# Fitting a minibinder to a general stress protein

How does a small protein grip a surface crowded with charge? Charged side chains are already comfortable in water, so a binder has to offer them well-placed partners while covering whatever nonpolar surface lies between them. The target here, an FMN-binding split barrel domain-containing general stress protein from Alphaproteobacteria, poses this problem with a site where arginines and acidic residues sit among alanines, prolines and aromatic rings.

Target sequence: MSGEDEASRRLAVARRIVDAVTFCAAATPDGQGGVSARVIQPRRVGEDWTVDILTNRRCRKVREVEAAGRLTLLYQHDESRGYASLSGPAEVVEDRALKRATWTPAHDRWNRGGPDNPETLYLRMRVERIELWSAGEDVMPEPEGYSAAVLVRDADGWRVEAT

Starting sequence of the 79-residue minibinder: SNLNIKTEYEYDKKKDEDIVTVAFTNSKGESHELSYKAGISKSERELRKRMRDEGILDDDEVREVMLEAQDVMSGETPN

Folding the sequences together gives this model.
């Protein structure tokens, strides 16, 4: 199997995981050499591997993303005995058009001030790196499965990174 | 897709539950309206499994429907 075929296969596994997992762990650099983490519900992962998280500017994770420019999202998929860890540069954006287009009554319960509240905004990550392990999809790099598979993206697309 | 997916949301005060309902017409021409408790992973998994096991939708169609359903609640304050 060529490296492009294996990258495509692994990317498809990662896509199946992220589309099946509603809640993920979001990890942010804390500015002191450590990591803060919490559970969040992101928006669907875009076909272009961009991920938006609706949140509030008062949250610690927003300040940490502003400071570090990075975000990691870990999707655990128990059904396939696997996970996908997505990471990349991230920014804080309001994107009022997206808020208005996607706002539901459910959002009103959890987000004061409706879609026009500038405090309600997105963390937006461009996914550049996927760490993937899946016993159910046979993604356990040989010889012993001690390492996750790594996919990285550059201008030419996704490729398997040697580990 | 041609599923013509509609979503509805209801907060059930008595049970303190967020209920998401999806409605669609499958490739067999059957109309379905199905619900789950949003925010409860087991409820969501059971709905996905039901749609597949009963032959209502194929895997790609389940993915499409459930992504539309998840969008209803994708907001995280206070999470």

All structures and binding effects described here are computed, and none has been measured. Each variant is compared with the parent sequence, meaning the best design so far, and every mutation is in the binder.

## D18→M and E76→F

What happens when two acidic side chains become hydrophobic? D18, on the binder's second strand, forms a salt bridge with target R109. E76, in the tail after the second helix, hydrogen-bonds to target T55 and pairs with K61.

Predicted affinity falls, and the parent sequence stays. M18 rests on target A106, while F76 settles against target F23, V39, I40 and W110 and makes a backbone hydrogen bond with Q41. The new packing may not repay the lost salt bridges, though neither mutation can be blamed alone.

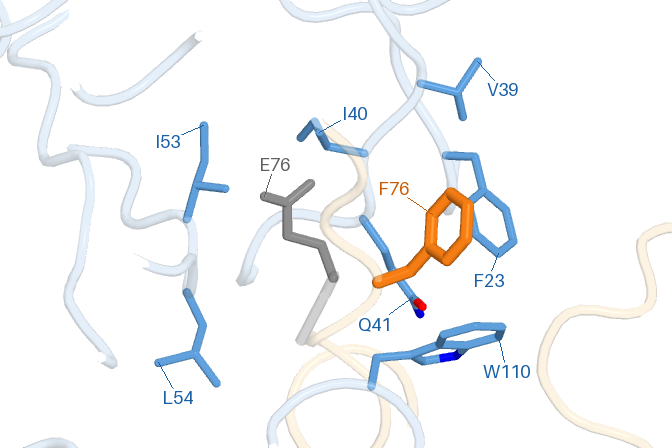
E76→F, with the old side chain in gray, the new one in orange, and target residues including F23, V39, I40 and W110 in blue. Dashes in these pictures mark polar contacts in a single prediction; the text follows the consensus of the predictions, so the two can differ.

## E44→A and D71→F

How do the helices respond to nonpolar replacements? E44, on the first helix, hydrogen-bonds to target T22, and D71, on the second, forms a salt bridge with target R44.

Predicted affinity falls sharply, and the binder has no reliable modelled position. Neither new side chain can make the old polar contact, and a bulky ring may fit poorly beside the target's arginines. Either mutation, or both, could be responsible.

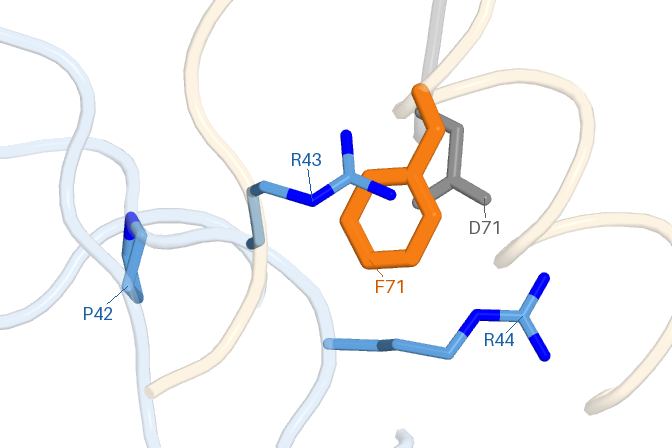
D71→F laid onto the parent's pose, beside target P42, R43 and R44.

## L67→A

What does a smaller side chain do on the second helix? Binder L67 lies against target D19 and R44.

The result is a steep fall in predicted affinity, with no dependable picture of the complex. Leucine can cover the carbon-rich portions of charged side chains, and losing that cover plausibly matters in this particular sequence.

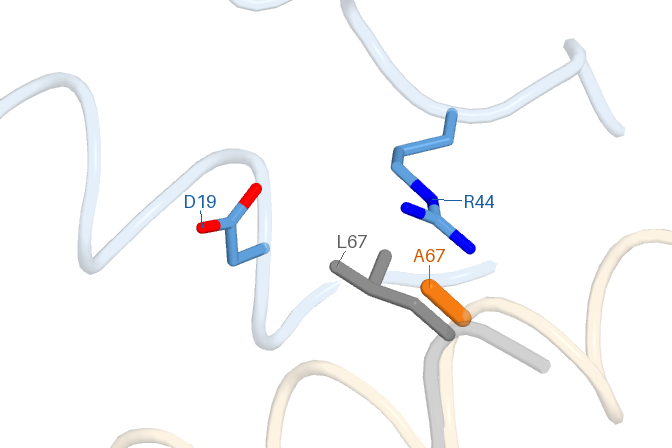
L67→A next to target D19 and R44.

## L67→A and E76→Q

What if the same alanine comes with a neutral amide in the tail? In the parent sequence, L67 touches target D19 and R44, and E76 engages target T55 and K61.

Predicted affinity is about unchanged, and the pair is not kept. A67 still touches target R44, while Q76 only grazes the region around target T55 and W110. Binder D71 gains a salt bridge with target R43, and binder Q70 shifts from target T22 and Q41 to the backbone of P42.

E76→Q thus appears to offset the cost of the alanine, perhaps by letting the helix settle differently. How much the leucine matters seems to depend on the rest of the sequence.

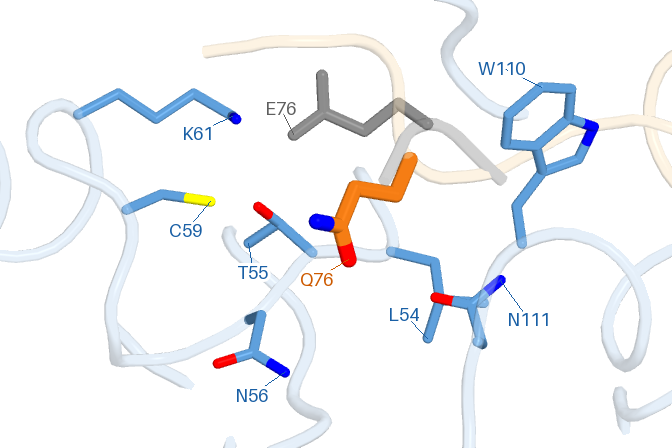
E76→Q among target residues including T55, K61, W110 and N111.

## G39→R

How does a long, positive side chain fare in place of a loop glycine? Binder G39 only brushes target F23.

Predicted affinity falls a long way, and the binding arrangement becomes uncertain. So faint a contact does not explain the loss. Glycine may allow a backbone shape that other residues resist, or there may be little room for a side chain.

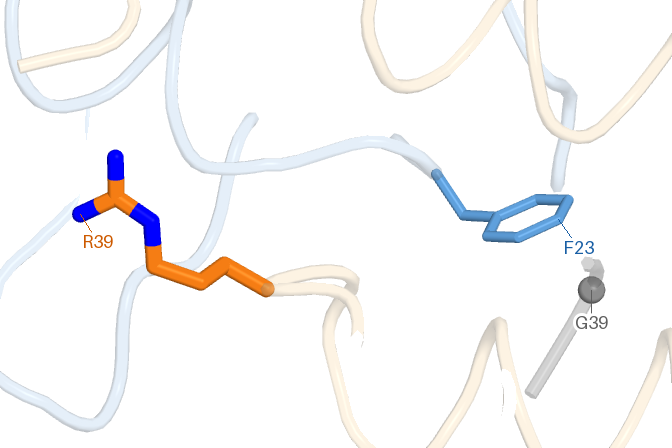
G39→R laid onto the parent's pose, near target F23.

## L67→E

What does a negative charge do at position 67? The parent's leucine touches both an acid and a base on the target, D19 and R44.

A large fall in predicted affinity follows, with no trustworthy placement of the binder. Glutamate could in principle pair with R44, but it would also bring like charge near D19 and offer less nonpolar surface. Those costs probably dominate.

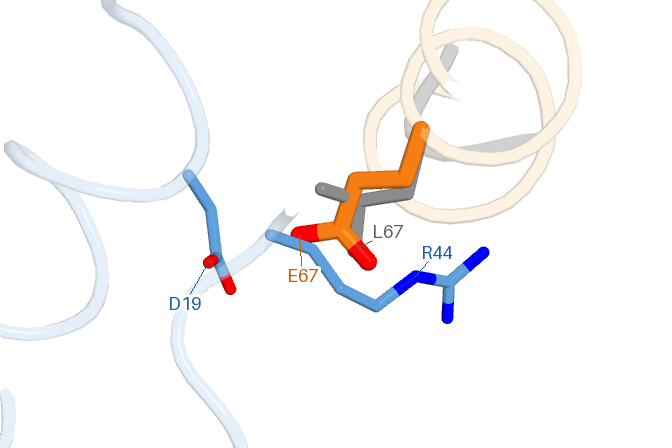
L67→E laid onto the parent's pose, with target D19 and R44.

## Y9→R

What comes of exchanging an aromatic ring for arginine? Y9, on the binder's first strand, rests on target P105 and A106.

Predicted affinity falls heavily, leaving the new contacts undefined. A flat ring suits proline and alanine, so the likely cost is lost packing, possibly compounded by repulsion from nearby target R109.

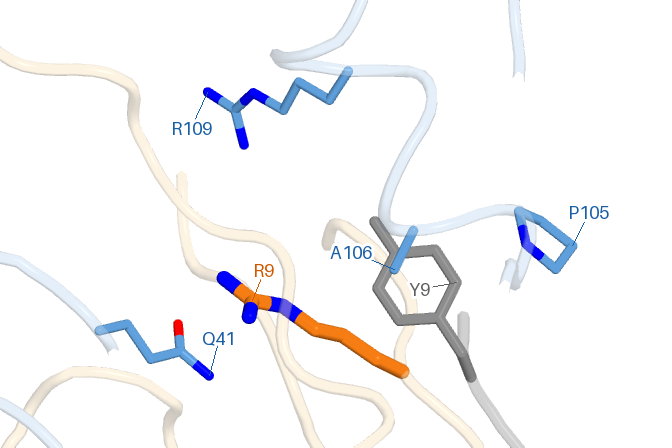
Y9→R with target Q41, P105, A106 and R109.

## P78→L

Does it matter whether the tail carries proline or leucine? Binder P78 has no consistent contact with the target in the parent sequence.

Predicted affinity holds roughly level, so proline stays. L78 lightly touches target C59 and W110, and binder R48 loses its hydrogen bond to the backbone of target D19. The leucine probably buries too little surface to make a difference.

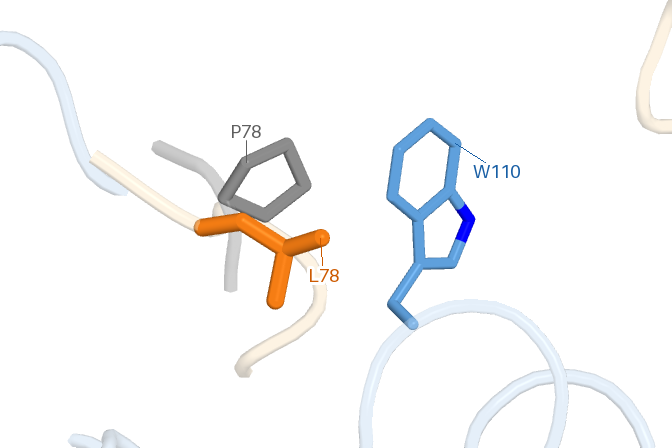
P78→L beside target W110.

## N79→G

What happens when the last residue gives up its side chain? Binder N79 hydrogen-bonds through its backbone to target K61.

There is little change in predicted affinity, and the mutation is left behind. G79 makes no lasting contact, which suggests that this bond at the chain's end contributes little.

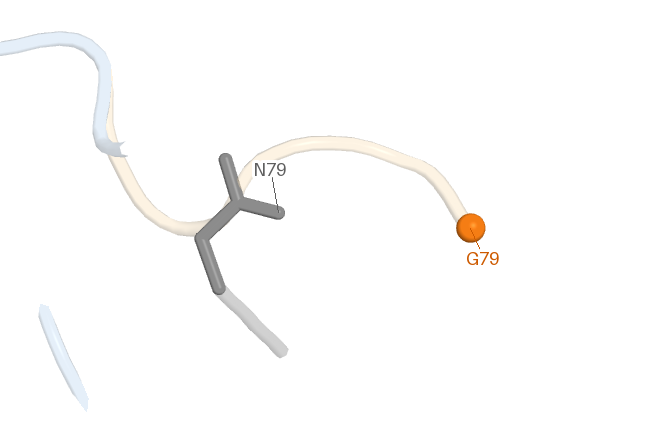
N79→G with the old binder laid onto the new pose and no target residue close enough to draw.

## G39→H and M73→D

What is the effect of a histidine in the loop and an acid on the second helix? G39 skims target F23, and M73 sits against target A106.

Predicted affinity falls far below the parent's, and no convincing complex emerges. Aspartate is a poor chemical match for an alanine's methyl group. However, replacing G39 is already costly with arginine, so the loss cannot be assigned to M73→D.

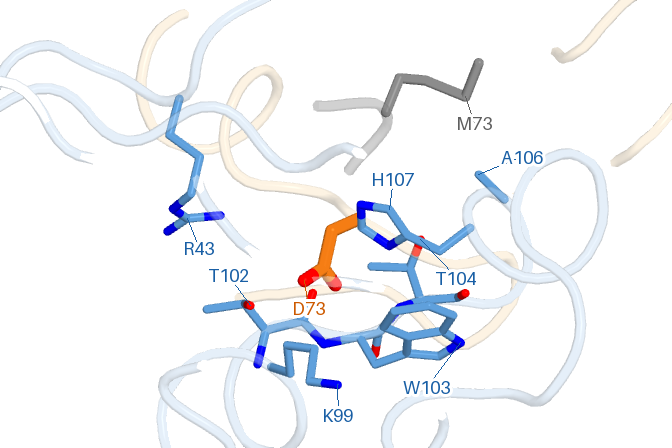
M73→D laid onto the parent's pose, near target residues including T104, A106 and H107.

## T7→V

What does swapping a hydroxyl for a methyl group do on the first strand? Binder T7 makes no regular contact with the target.

Predicted affinity rises, and this variant becomes the parent sequence. V7 makes no regular contact either. Elsewhere, binder Q70 trades hydrogen bonds with target T22 and Q41 for one to the backbone of P42, and binder R48 loses its bond to target D19.

These shifts do not clearly explain the gain. Valine is well suited to strands, so it may steady the binder's own fold.

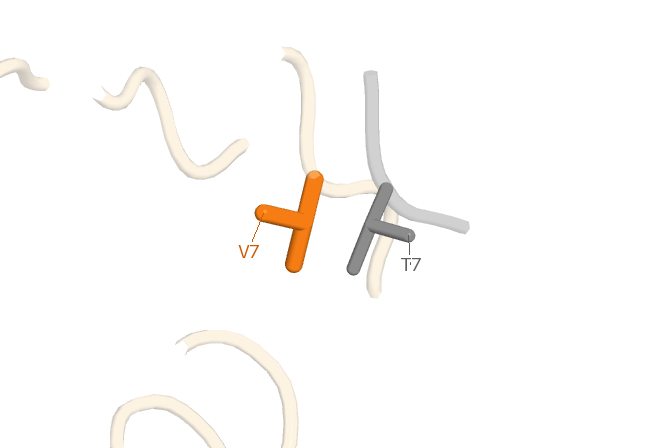
T7→V, with no target residue near enough to be shown.

## D16→K and P78→E

How does the design respond to a charge reversal on the second strand and an extra acid in the tail? In the new parent sequence, D16 just reaches target R109, and P78 now lies against target W110.

The pair makes predicted affinity fall and is dropped. K16 has no persistent target contact, and E78 only grazes W110. Lost packing on the tryptophan, positive charge near R109, or both could account for this.

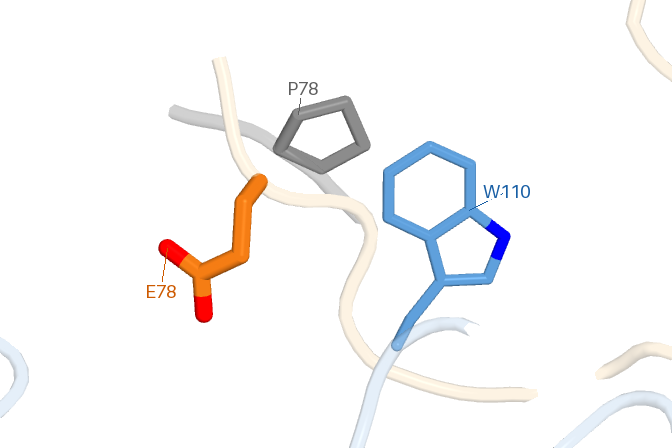
P78→E beside target W110.

## V20→A and E76→M

What follows from a smaller strand residue and a methionine in the tail? V20, on the second strand, has no stable target contact. E76 engages target T55 and K61, and its backbone hydrogen-bonds to N111.

Predicted affinity rises, and both mutations join T7→V in the parent sequence. M76 keeps the backbone bond and nestles against target A106, R109 and W110, while binder R63 gains a salt bridge with target E47.

Flexible methionine may fit this patch in a way that the earlier phenylalanine, which lay toward target F23 and V39, does not. Each comes with a second mutation, however, and V20→A may contribute here.

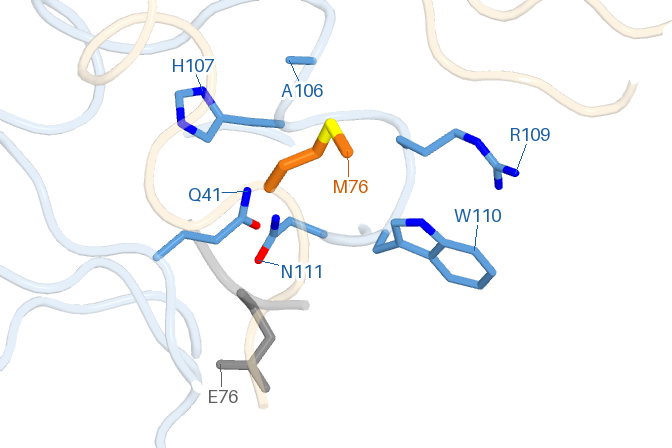
E76→M with the old binder laid onto the new pose, near target residues including A106, R109, W110 and N111.

## R63→F and D71→H

What do rings do in place of two charges on the second helix? R63 forms salt bridges with target D19 and E47. D71 pairs with target R43 and R44 and also hydrogen-bonds to the R44 backbone.

The fall in predicted affinity is severe, and the binder cannot be placed with confidence. Losing charge partners on both sides of the site is the likely cause. Both variants that replace D71 fare very poorly, although neither isolates it.

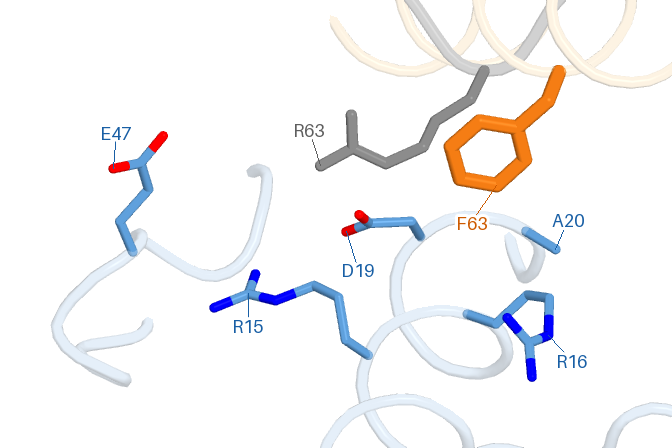
R63→F with target R15, R16, D19, A20 and E47.

## Q70→D

How does a shorter, acidic side chain compare with glutamine? Q70, on the second helix, leans on target T22 and hydrogen-bonds to the backbone of P42 and R43.

Predicted affinity falls, so glutamine stays. D70 touches and hydrogen-bonds to T22, but the backbone bonds are gone, and neighboring binder D71 loses its packing on target R43 and R44 and its bond to the R44 backbone. Glutamine's longer reach and ability to donate hydrogen bonds probably help seat this part of the helix.

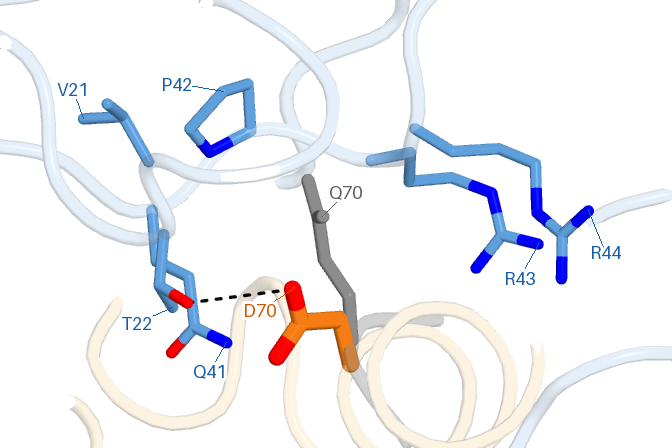
Q70→D among target residues including T22, P42, R43 and R44.

## L67→M

What changes when a branched hydrophobic side chain gives way to an unbranched one? L67 lies against target D19 and R44, and its backbone hydrogen-bonds to R44.

With methionine, predicted affinity falls, and leucine is retained. M67 makes the same contacts, but binder R63 loses its salt bridge with target E47, and binder Q70 loses contact with target T22 and the R43 backbone. The different shape may nudge the helix enough to disturb its neighbors.

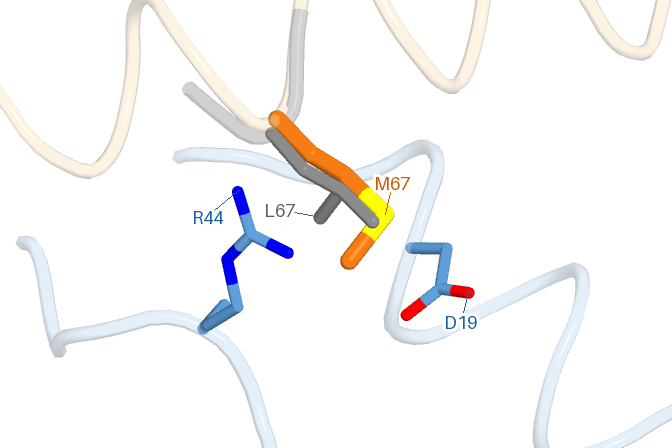
L67→M next to target D19 and R44.

## The final design and what the target wants

The best design carries T7→V, V20→A and E76→M. Its predicted affinity is far above the starting design's, and its interface is modelled with confidence.

Final sequence: SNLNIKVEYEYDKKKDEDIATVAFTNSKGESHELSYKAGISKSERELRKRMRDEGILDDDEVREVMLEAQDVMSGMTPN

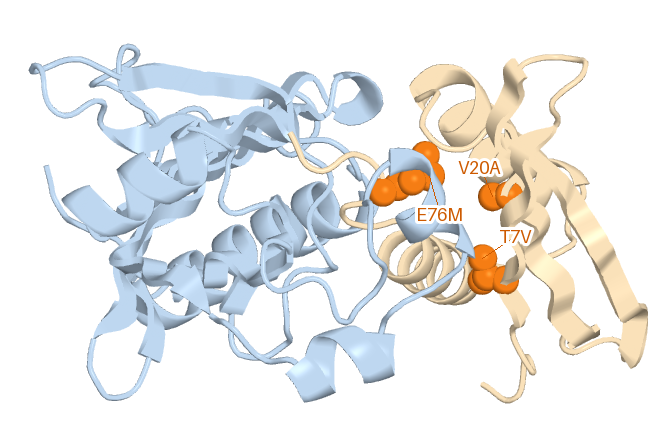
The final complex, with the target in pale blue, the binder in pale orange, and the side chains changed by T7→V, V20→A and E76→M as orange spheres.

The predictions favor a second helix that answers the target's charges: binder R63 faces target D19 and E47, binder E68 faces R44, and binder D71 faces both R43 and R44. Between them, leucine is the preferred residue of those tried at 67, and glutamine at 70 reaches the target's backbone. The binder's first helix adds E44 against target T22 and R45 against target E79.

Around target P105, A106, R109 and W110, the favored design supplies aromatic and nonpolar side chains through Y9, Y11, M73, M76 and P78, while its acidic D16 and D18 pair with R109. Away from the interface, valine is favored at binder position 7, whereas A20 and M76 are supported only as a pair. The side chain at 79 appears dispensable.

The predictions argue against large side chains at binder position 39, arginine at 9, acids at 67 or 70, and combinations that strip the helices of their charged contacts. At this site they favor nonpolar packing that leaves the second helix's salt bridges in place.